A glutamate sits at the end of a helix, with leucines and prolines lying around its charged side chain. It marks the site studied here on the target, an antibiotic biosynthesis monooxygenase from Planctomycetaceae. The binder is an antibody Fv. All structures and binding outcomes below come from prediction, and none is measured.

Target: MALSELHPLAQEVSAQLGDHQGEFHMLVRFQVRNEHGPQLLNAFKTPITETRKEEGNIGYRVVQLATSQETFVVLEHWRNLAALDSHLKQPYLATLLDNLEPILTEPPAVDVFIEK

Starting binder: VH: EVQLQQFGAELVKPGASVKISCKASGYTFTKFGMDWVKQSHGKSLEWIGDIYPGDGNTVYNQKFKGKATLTVDKSSSTAYMELRSLTSEDTAIYYCARGYKYMMDHWGQGTSVTVSS VL: DIVMTQSPSSLSVSAGEKVTMSCKSSQSLFDLVFNKNFLAWYQQKPGQPPKLLISGASNRYSGVPDRFTGSGSGTDFTLTISSVQAEDLAVYYCQNEYSRIPTFGAGTKLELK

Backbone model:
């Protein structure tokens, strides 16, 4: 698939992976006000279920920082870049982001990891 | 109808403090942040900070830490900003604004603070 | 802090003319996760507080006439008024809605000839 056809996040991940092919992990951090934690968790219920059904998804979990009720991280494990790109274009992800946008207190942060 | 009521003018002496108010109506006060913005005469807008009335948490622009203190009274749906150790540099119009999705969708009419000896 | 630079500082045009003004940010306001730009435009008429016109770079706020168009991406944004009306006399500010600390441009003043 041509680079220009990838979702912008997938393009960034491609750039960070360089020559690496195959599996990688992502951590996506979301910050919310303390009272919005339940709303965030509720918004993730369908995306968690549907994402785990994707053939290219190896793992997808939402966790909360043990020392802060305001910090949530999505632990993601993908078979390859194409799997991530397909995921980013799903309708349930668009719905998730619409639900999260009004409650986030800062832009999401993304870290990409290669398993050693 | 969302309304943010501010009173129009405060005249204060250098070194003093002033506490200005912003009374909200027409929405659930605890579900939106309240932002404060400074506008010096003929100048651009400077964000001072916000407070979330639901939990009282504040974030300040570093420039205004130690200068401004933001508080709320949930029972009266009123936000307050106290400015301390006033100097002529603090002469400005101060707006409150309701925060929503990283922007300020409703603004009060502003309170003019004049610092003079 | 994200620095917002607006140009020109002032414009003088005739009623009915098209007006374009620029806002540039010191870093990208594009969010890769949301796949959208986080830039707002405000209108401030003389003696009034600012009013929200545009959010998300291009989304008109409720009640804003469709002669107002926001466009651009990344670091370069434009507000266009397709046919200026007398009531459009104001200062227009862009605002970074991307970072936790909002910052504003210095404004573009629109005057009618």
């Amino acid at each position: 698939m041509a680079l220009s056809e990838l979702h912008p996040l997938a393009q960034e991940v491609s750039a960070q992976l360089g020559d690496h092919q195959g599996e990688f992990h992502m951590l996506v951090r979301f910050q919310v006000r303390n009272e919005h934690g339940p709303q965030l968790l509720n918004a993730f219920k369908t995306p968690i279920t549907e994402t785990r059904k994707e053939e290219g998804n190896i793992g997808y979990r939402v966790v909360q920082l043990a020392t802060s009720q305001e910090t949530f991280v999505v632990l993601e494990h993908w078979r390859n870049l194409a799997a991530l790109d397909s995921h980013l274009k799903q309708p349930y992800l668009a719905t998730l982001l619409d639900n999260l946008e009004p409650i986030l207190t800062e832009p999401p942060a993304v870290d990409v990891f290669i398993e050693k | 109808e969302v309304q943010l009521q501010q009173f129009g003018a405060e005249l204060v002496k250098p070194g003093a403090s002033v506490k200005i108010s912003c009374k909200a109506s027409g929405y659930t006060f605890t579900k939106f942040g309240m932002d404060w913005v400074k506008q010096s005469h003929g100048k651009s807008l400077e964000w001072i900070g916000d407070i979330y009335p639901g939990d009282g948490n504040t974030v300040y622009n570093q420039k205004f830490k130690g200068k401004a203190t933001l508080t709320v009274d949930k029972s009266s749906s009123t936000a307050y900003m106290e400015l301390r150790s006033l100097t002529s540099e603090d002469t400005a119009i101060y707006y409150c604004a309701r925060g929503y999705k990283y922007m300020m969708d409703h603004w009060g009419q502003g309170t003019s603070v004049t610092v003079s000896s | 802090d994200i620095v917002m630079t607006q140009s020109p500082s002032s414009l003088s045009v005739s009623a009915g003319e098209k007006v374009t003004m620029s806002c540039k940010s010191s870093q990208s306001l594009f969010d890769l996760v949301f796949n959208k730009n986080f830039l707002a435009w405000y209108q401030q008429k003389p003696g009034q507080p600012p009013k929200l016109l545009i959010s998300g770079a291009s989304n008109r706020y409720s009640g804003v006439p469709d002669r107002f168009t926001g466009s651009g991406s990344g670091t370069d944004f434009t507000l266009t008024i397709s046919s200026v009306q007398a009531e459009d006399l104001a200062v227009y500010y862009c605002q970074n809605e991307y970072s936790r600390i909002p910052t504003f441009g210095a404004g573009t003043k629109l005057e009618l000839k």

Numbering runs sequentially along each chain. Binder residues are marked heavy-chain or light-chain, and all others, such as that glutamate, Glu101, belong to the target. Each mutant is built on and compared with the template, the best design so far.

## Mutant 1

Problem: What do heavy-chain Tyr102Arg (CDR-H3) and light-chain Phe34Val and Asn35Asp (CDR-L1) do together?

Solution: Predicted affinity falls sharply, and no reliable pose emerges. In the template, light-chain Phe34 rests against Leu97, Glu101, Leu104 and Pro108, light-chain Asn35 meets Pro8, and heavy-chain Tyr102 only grazes the target. Valine may underfill this largely hydrophobic patch, but no single mutation can be blamed.

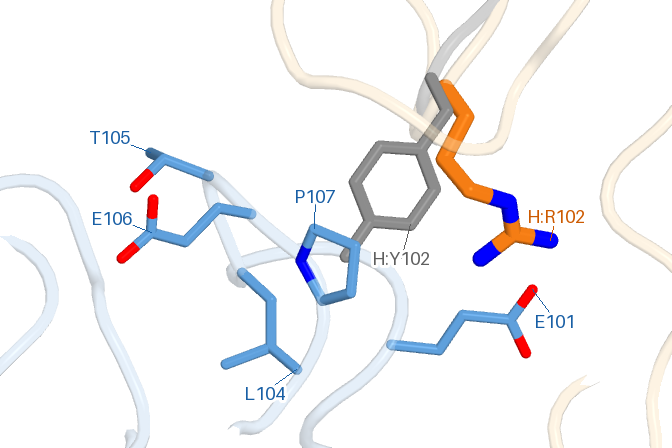
Heavy-chain Tyr102Arg, overlaid on the template's pose near target Glu101 and Leu104 to Pro107, with the old side chain gray, the new orange and the target blue. Only one of the repeated predictions is pictured each time, with dashes for its possible hydrogen bonds; the text follows the consensus of the predictions, so the two can differ.

## Mutant 2

Problem: How does light-chain CDR-L1 respond to Phe34Trp, Asn35Gly and Lys36Leu?

Solution: The calculation strongly disfavors them and cannot settle on a pose. Leucine cannot replace the salt bridge from light-chain Lys36 to Glu101. Tryptophan may also crowd the patch, and glycine may loosen the loop.

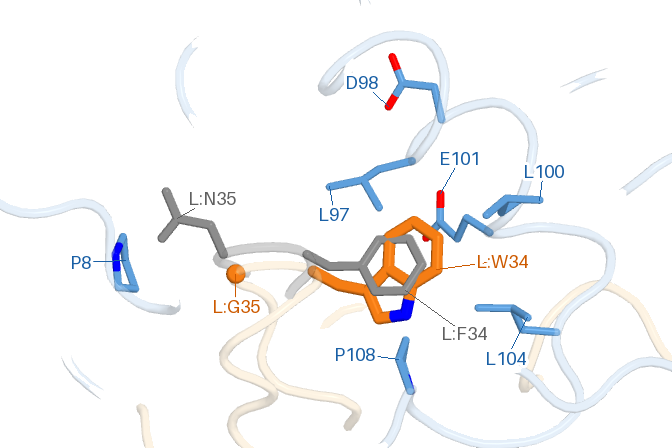
Light-chain Phe34Trp and Asn35Gly with target Pro8, Leu97, Glu101, Leu104 and Pro108.

## Mutant 3

Problem: What happens with light-chain Phe34Tyr alone?

Solution: A much weaker binder is expected, with no dependable pose. The only addition is a hydroxyl on the ring facing Leu97 and Leu104. Burying a polar group can be costly, but no new contacts are available to test that explanation.

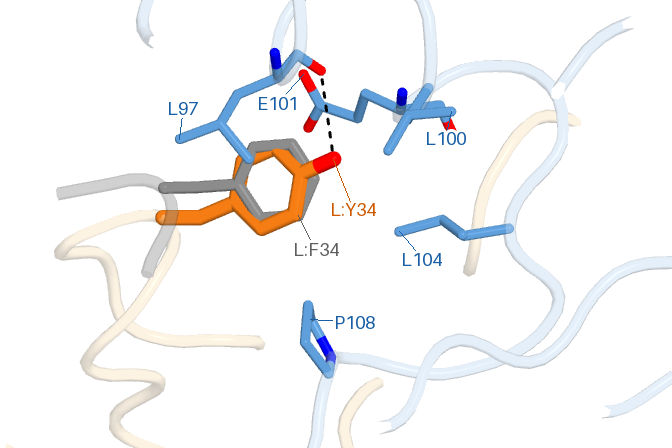
Light-chain Phe34Tyr with target Leu97, Glu101, Leu104 and Pro108.

## Mutant 4

Problem: What follows from light-chain Val33Leu, in CDR-L1?

Solution: Predicted affinity rises, and this mutant becomes the template. Valine packs only against Pro108, whereas leucine also reaches the target's Leu9, Phe30 and Leu97, probably filling a hydrophobic recess more fully. Elsewhere, heavy-chain Asp50 gains a salt bridge to Arg33.

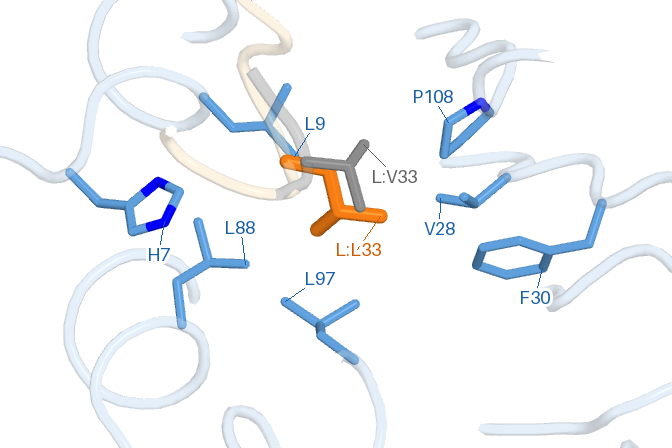
Light-chain Val33Leu with target Leu9, Phe30, Leu97 and Pro108.

## Mutant 5

Problem: How do heavy-chain Tyr52Trp and Asp55Tyr (CDR-H2) fare with light-chain Tyr98Met (CDR-L3)?

Solution: They are heavily disfavored by the calculation, which leaves the pose uncertain. Heavy-chain Tyr52 lies against Arg33 and hydrogen-bonds to Glu35 and His36, while light-chain Tyr98 covers Pro107. Replacing these tyrosines may cost more than is gained by removing heavy-chain Asp55's negative charge near Glu70.

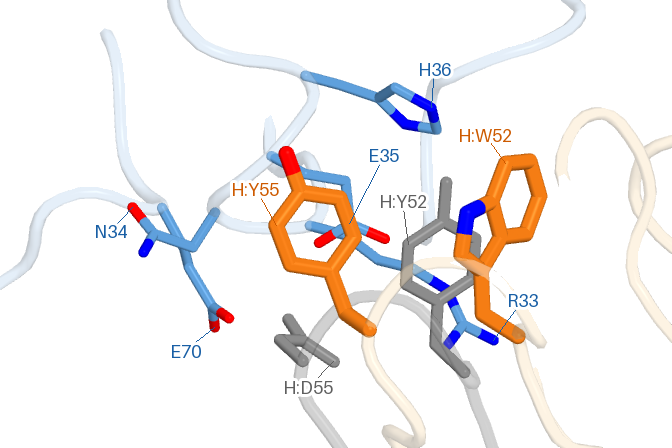
Heavy-chain Tyr52Trp and Asp55Tyr with target Arg33, Glu35, His36 and Glu70.

## Mutant 6

Problem: What does light-chain Phe34Tyr do now that leucine is its neighbor?

Solution: Predicted affinity drops steeply. The tyrosine keeps phenylalanine's packing and adds hydrogen bonds to the backbone of Leu97 and Glu101. Light-chain Phe38 loses Glu101, and light-chain Arg100 gains Thr105. These contacts do not explain so large a fall.

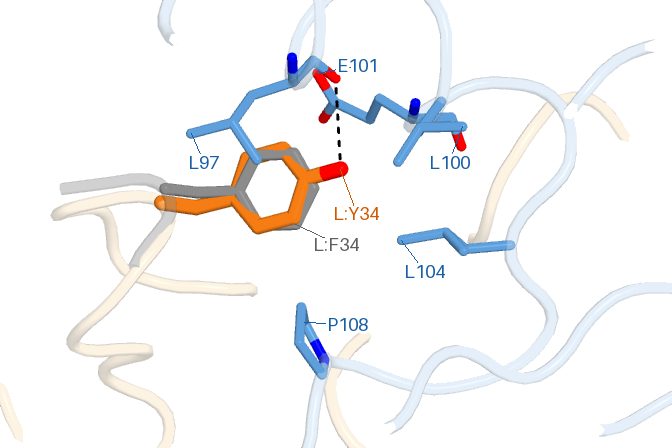
Light-chain Phe34Tyr with target Leu97, Leu100, Glu101 and Pro108.

## Mutant 7

Problem: What comes of combining light-chain Leu32Tyr, Leu33Val and Phe34Tyr?

Solution: The mutant is expected to be a weaker binder. Light-chain Tyr32 keeps leucine's contacts with Pro8, Leu9 and Glu12 and adds a hydrogen bond to Glu12, while light-chain Tyr34 again bonds to the backbone. Light-chain Val33, however, gives up the target's Leu9 and Phe30, a loss the new bonds may not repay.

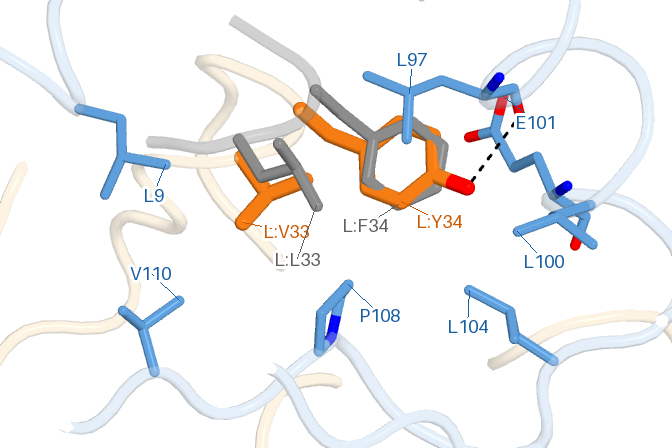
Light-chain Phe34Tyr and Leu33Val with target Leu9, Leu97, Glu101 and Pro108.

## Mutant 8

Problem: What is the effect of heavy-chain Tyr52Ile with light-chain Phe34Ser and Tyr98Ala?

Solution: A far weaker binder is predicted, with no trustworthy pose. Aromatic rings vanish from beside Arg33, Leu97 and Pro107 at once. The smaller replacements probably leave too little surface to hold the complex.

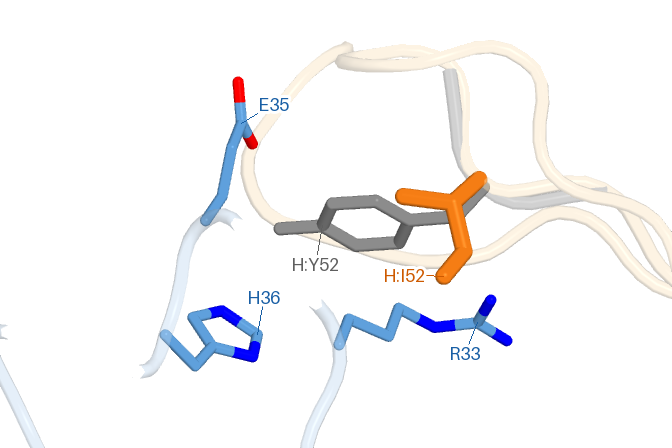
Heavy-chain Tyr52Ile, overlaid on the template's pose near target Arg33, Glu35 and His36.

## Mutant 9

Problem: How does heavy-chain Tyr102Gln perform alongside light-chain Phe30Trp, Leu32Ala and Leu33Ala?

Solution: The calculation disfavors this set. Heavy-chain Gln102 gains a hydrogen bond to the Thr105 backbone, light-chain Trp30 extends from Pro8 to Glu12, and light-chain Ala32 retains leucine's partners. Light-chain Ala33 only skims the recess, however, and that lost packing may outweigh the gains.

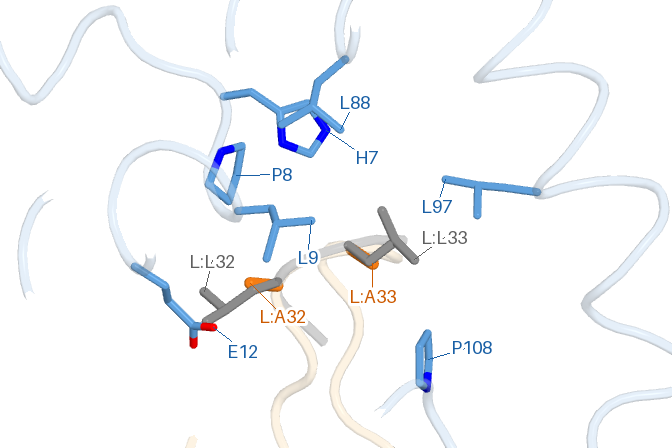
Light-chain Leu33Ala and Leu32Ala with target Pro8, Leu9, Glu12, Leu97 and Pro108.

## Mutant 10

Problem: What do heavy-chain Lys101Gly and light-chain Leu32Glu and Leu33Val produce?

Solution: Predicted affinity falls a long way, and the pose is unresolved. Light-chain Glu32 would bring a negative charge beside Glu12, a likely repulsion. Glycine also removes the heavy-chain side chain that leans on Pro102, and valine offers the recess less bulk.

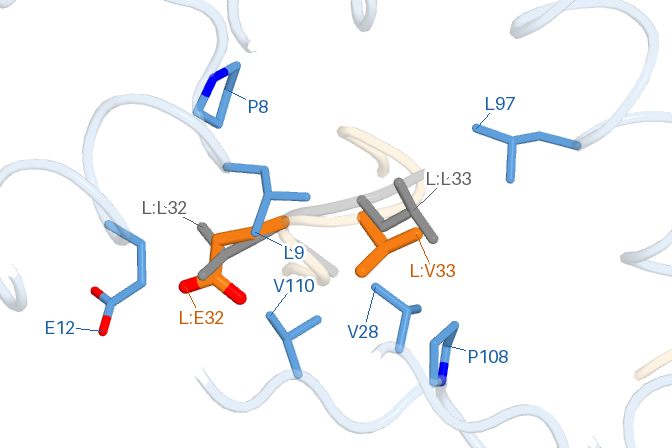
Light-chain Leu33Val and Leu32Glu with target Pro8, Leu9, Glu12 and Leu97.

## Mutant 11

Problem: Where does heavy-chain Lys101Val lead when joined by light-chain Leu32Gln, Phe34Leu and Phe38His?

Solution: A weaker binder is expected. Heavy-chain Val101 and light-chain Gln32 keep their predecessors' partners. Light-chain Leu34 holds Leu97 and Pro108 but loses Glu101 and Leu104, and light-chain His38 trades Glu101 for Pro107. Thinner packing around Glu101 is a plausible cause, though heavy-chain Asp50's salt bridge also disappears.

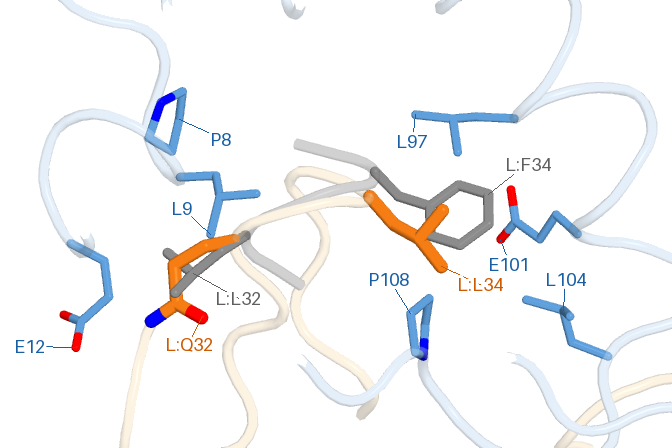
Light-chain Leu32Gln and Phe34Leu with target Glu12, Leu97, Glu101 and Leu104.

## Mutant 12

Problem: How does heavy-chain Asp50Lys combine with light-chain Asp31Asn, Phe34Leu and Arg100Met?

Solution: The mutant is strongly disfavored by the calculation. Heavy-chain Lys50 forfeits the salt bridge to Arg33, heavy-chain Tyr52 lets go of Glu35, and light-chain Leu34 again misses Glu101 and Leu104. These losses apparently exceed any benefit from light-chain Asn31 bonding to the Pro108 backbone or light-chain Met100 removing a positive charge near Arg33.

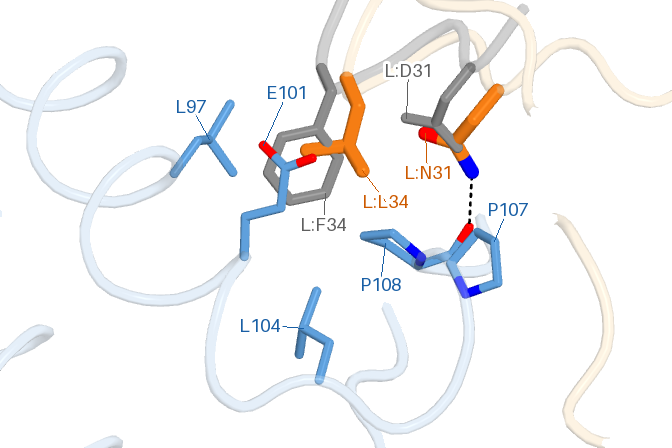
Light-chain Phe34Leu and Asp31Asn with target Leu97, Glu101, Pro107 and Pro108.

## Mutant 13

Problem: What results from heavy-chain Gly54Lys with light-chain Asp31Asn and Leu32Tyr?

Solution: The calculation favors this mutant, making it the template. Light-chain Asn31 packs against Pro107 and hydrogen-bonds to the Pro108 backbone, both of which aspartate only brushes. Light-chain Tyr32 adds a hydrogen bond to Glu12, while heavy-chain Lys54, like glycine, scarcely meets Glu35. Both light-chain mutations also occur in disfavored mutants, so any benefit seems to depend on context.

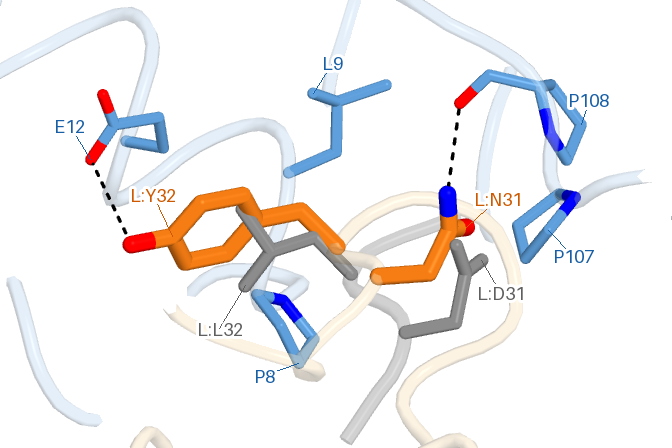
Light-chain Leu32Tyr and Asp31Asn with target Glu12, Pro107 and Pro108.

## Mutant 14

Problem: What happens when heavy-chain Asn57Lys accompanies light-chain Leu33Val and Phe34Tyr?

Solution: A stronger binder is expected, and all three mutations enter the template. Heavy-chain Lys57 forms a salt bridge with Glu70, which asparagine hardly reaches. Light-chain Tyr34 makes its backbone hydrogen bonds, while light-chain Val33 loses the target's Leu9 and Phe30 and heavy-chain Asp50 loses Arg33. This design differs from Mutant 7 only by heavy-chain Lys54 and Lys57 and light-chain Asn31, which suggests that some of these make the difference.

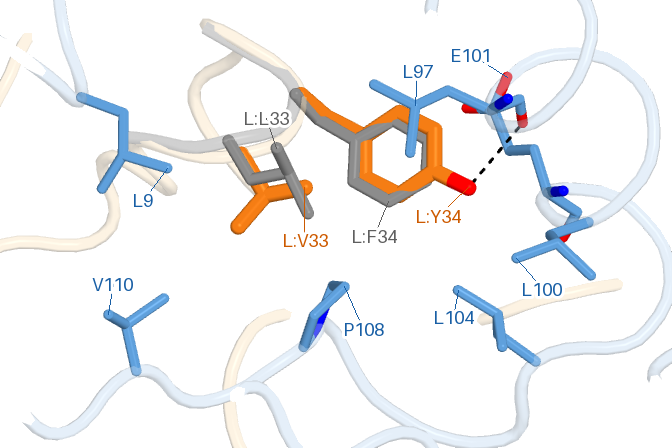
Light-chain Phe34Tyr and Leu33Val with target Leu9, Leu97, Glu101 and Leu104.

## Mutant 15

Problem: How do heavy-chain Gly33Asp (CDR-H1) and Tyr102Leu fare with light-chain Asn35Leu and Phe38Tyr?

Solution: Predicted affinity rises, and the mutations are kept. Heavy-chain Asp33 forms a salt bridge with Arg33, which glycine only grazes, and light-chain Arg100 no longer lies close to that like charge. Light-chain Leu35 adds His7 to its Pro8 contact, and light-chain Tyr38 stays on Pro107. Heavy-chain Leu102 keeps Glu106 but loses Thr105 and Pro107. Better charge pairing may contribute, though no mutation is isolated.

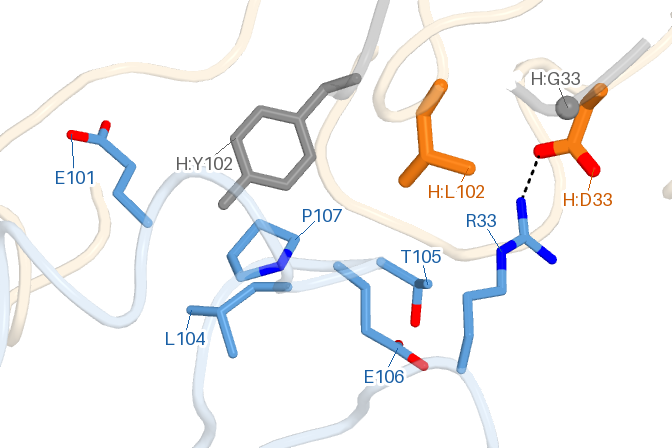
Heavy-chain Tyr102Leu and Gly33Asp with target Arg33, Thr105, Glu106 and Pro107.

## The final design

Mutant 15 is the best overall, with a confidently modelled interface and a predicted affinity far above that of the starting binder.

Final binder: VH: EVQLQQFGAELVKPGASVKISCKASGYTFTKFDMDWVKQSHGKSLEWIGDIYPKDGKTVYNQKFKGKATLTVDKSSSTAYMELRSLTSEDTAIYYCARGYKLMMDHWGQGTSVTVSS VL: DIVMTQSPSSLSVSAGEKVTMSCKSSQSLFNYVYLKNYLAWYQQKPGQPPKLLISGASNRYSGVPDRFTGSGSGTDFTLTISSVQAEDLAVYYCQNEYSRIPTFGAGTKLELK

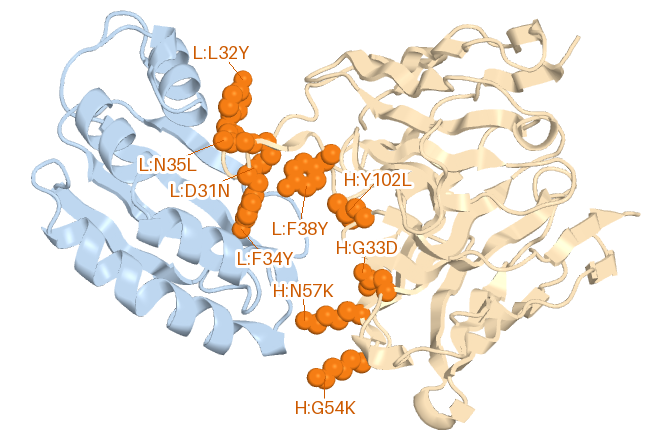
The final complex, with the target pale blue, the binder pale orange and side chains that differ from the start as orange spheres.

## What the target wants

The predictions favor a CDR-L1 that covers the patch around Leu97 and Pro108. Light-chain position 34 suits an aromatic ring, with tyrosine favored only alongside other changes. Light-chain position 33 suits a branched hydrophobic residue: leucine is favored in isolation, but valine serves in the final design. Nearby, the favored designs place light-chain Asn31, Tyr38 and Tyr98 against Pro107, light-chain Tyr32 against Leu9 and Glu12, and light-chain Leu35 against His7 and Pro8.

Around this patch, the predictions favor complementary charges: light-chain Lys36 for Glu101, heavy-chain Asp33 for Arg33, heavy-chain Lys54 for Glu35 and heavy-chain Lys57 for Glu70. Heavy-chain Tyr52 adds packing on Arg33 and a hydrogen bond to Glu35.

They disfavor designs that shrink light-chain position 34, cut light-chain position 33 to alanine, replace heavy-chain Tyr52, or put an acid beside Glu12 or a lysine in place of heavy-chain Asp50. Each of these warnings rests on mutations made in combination.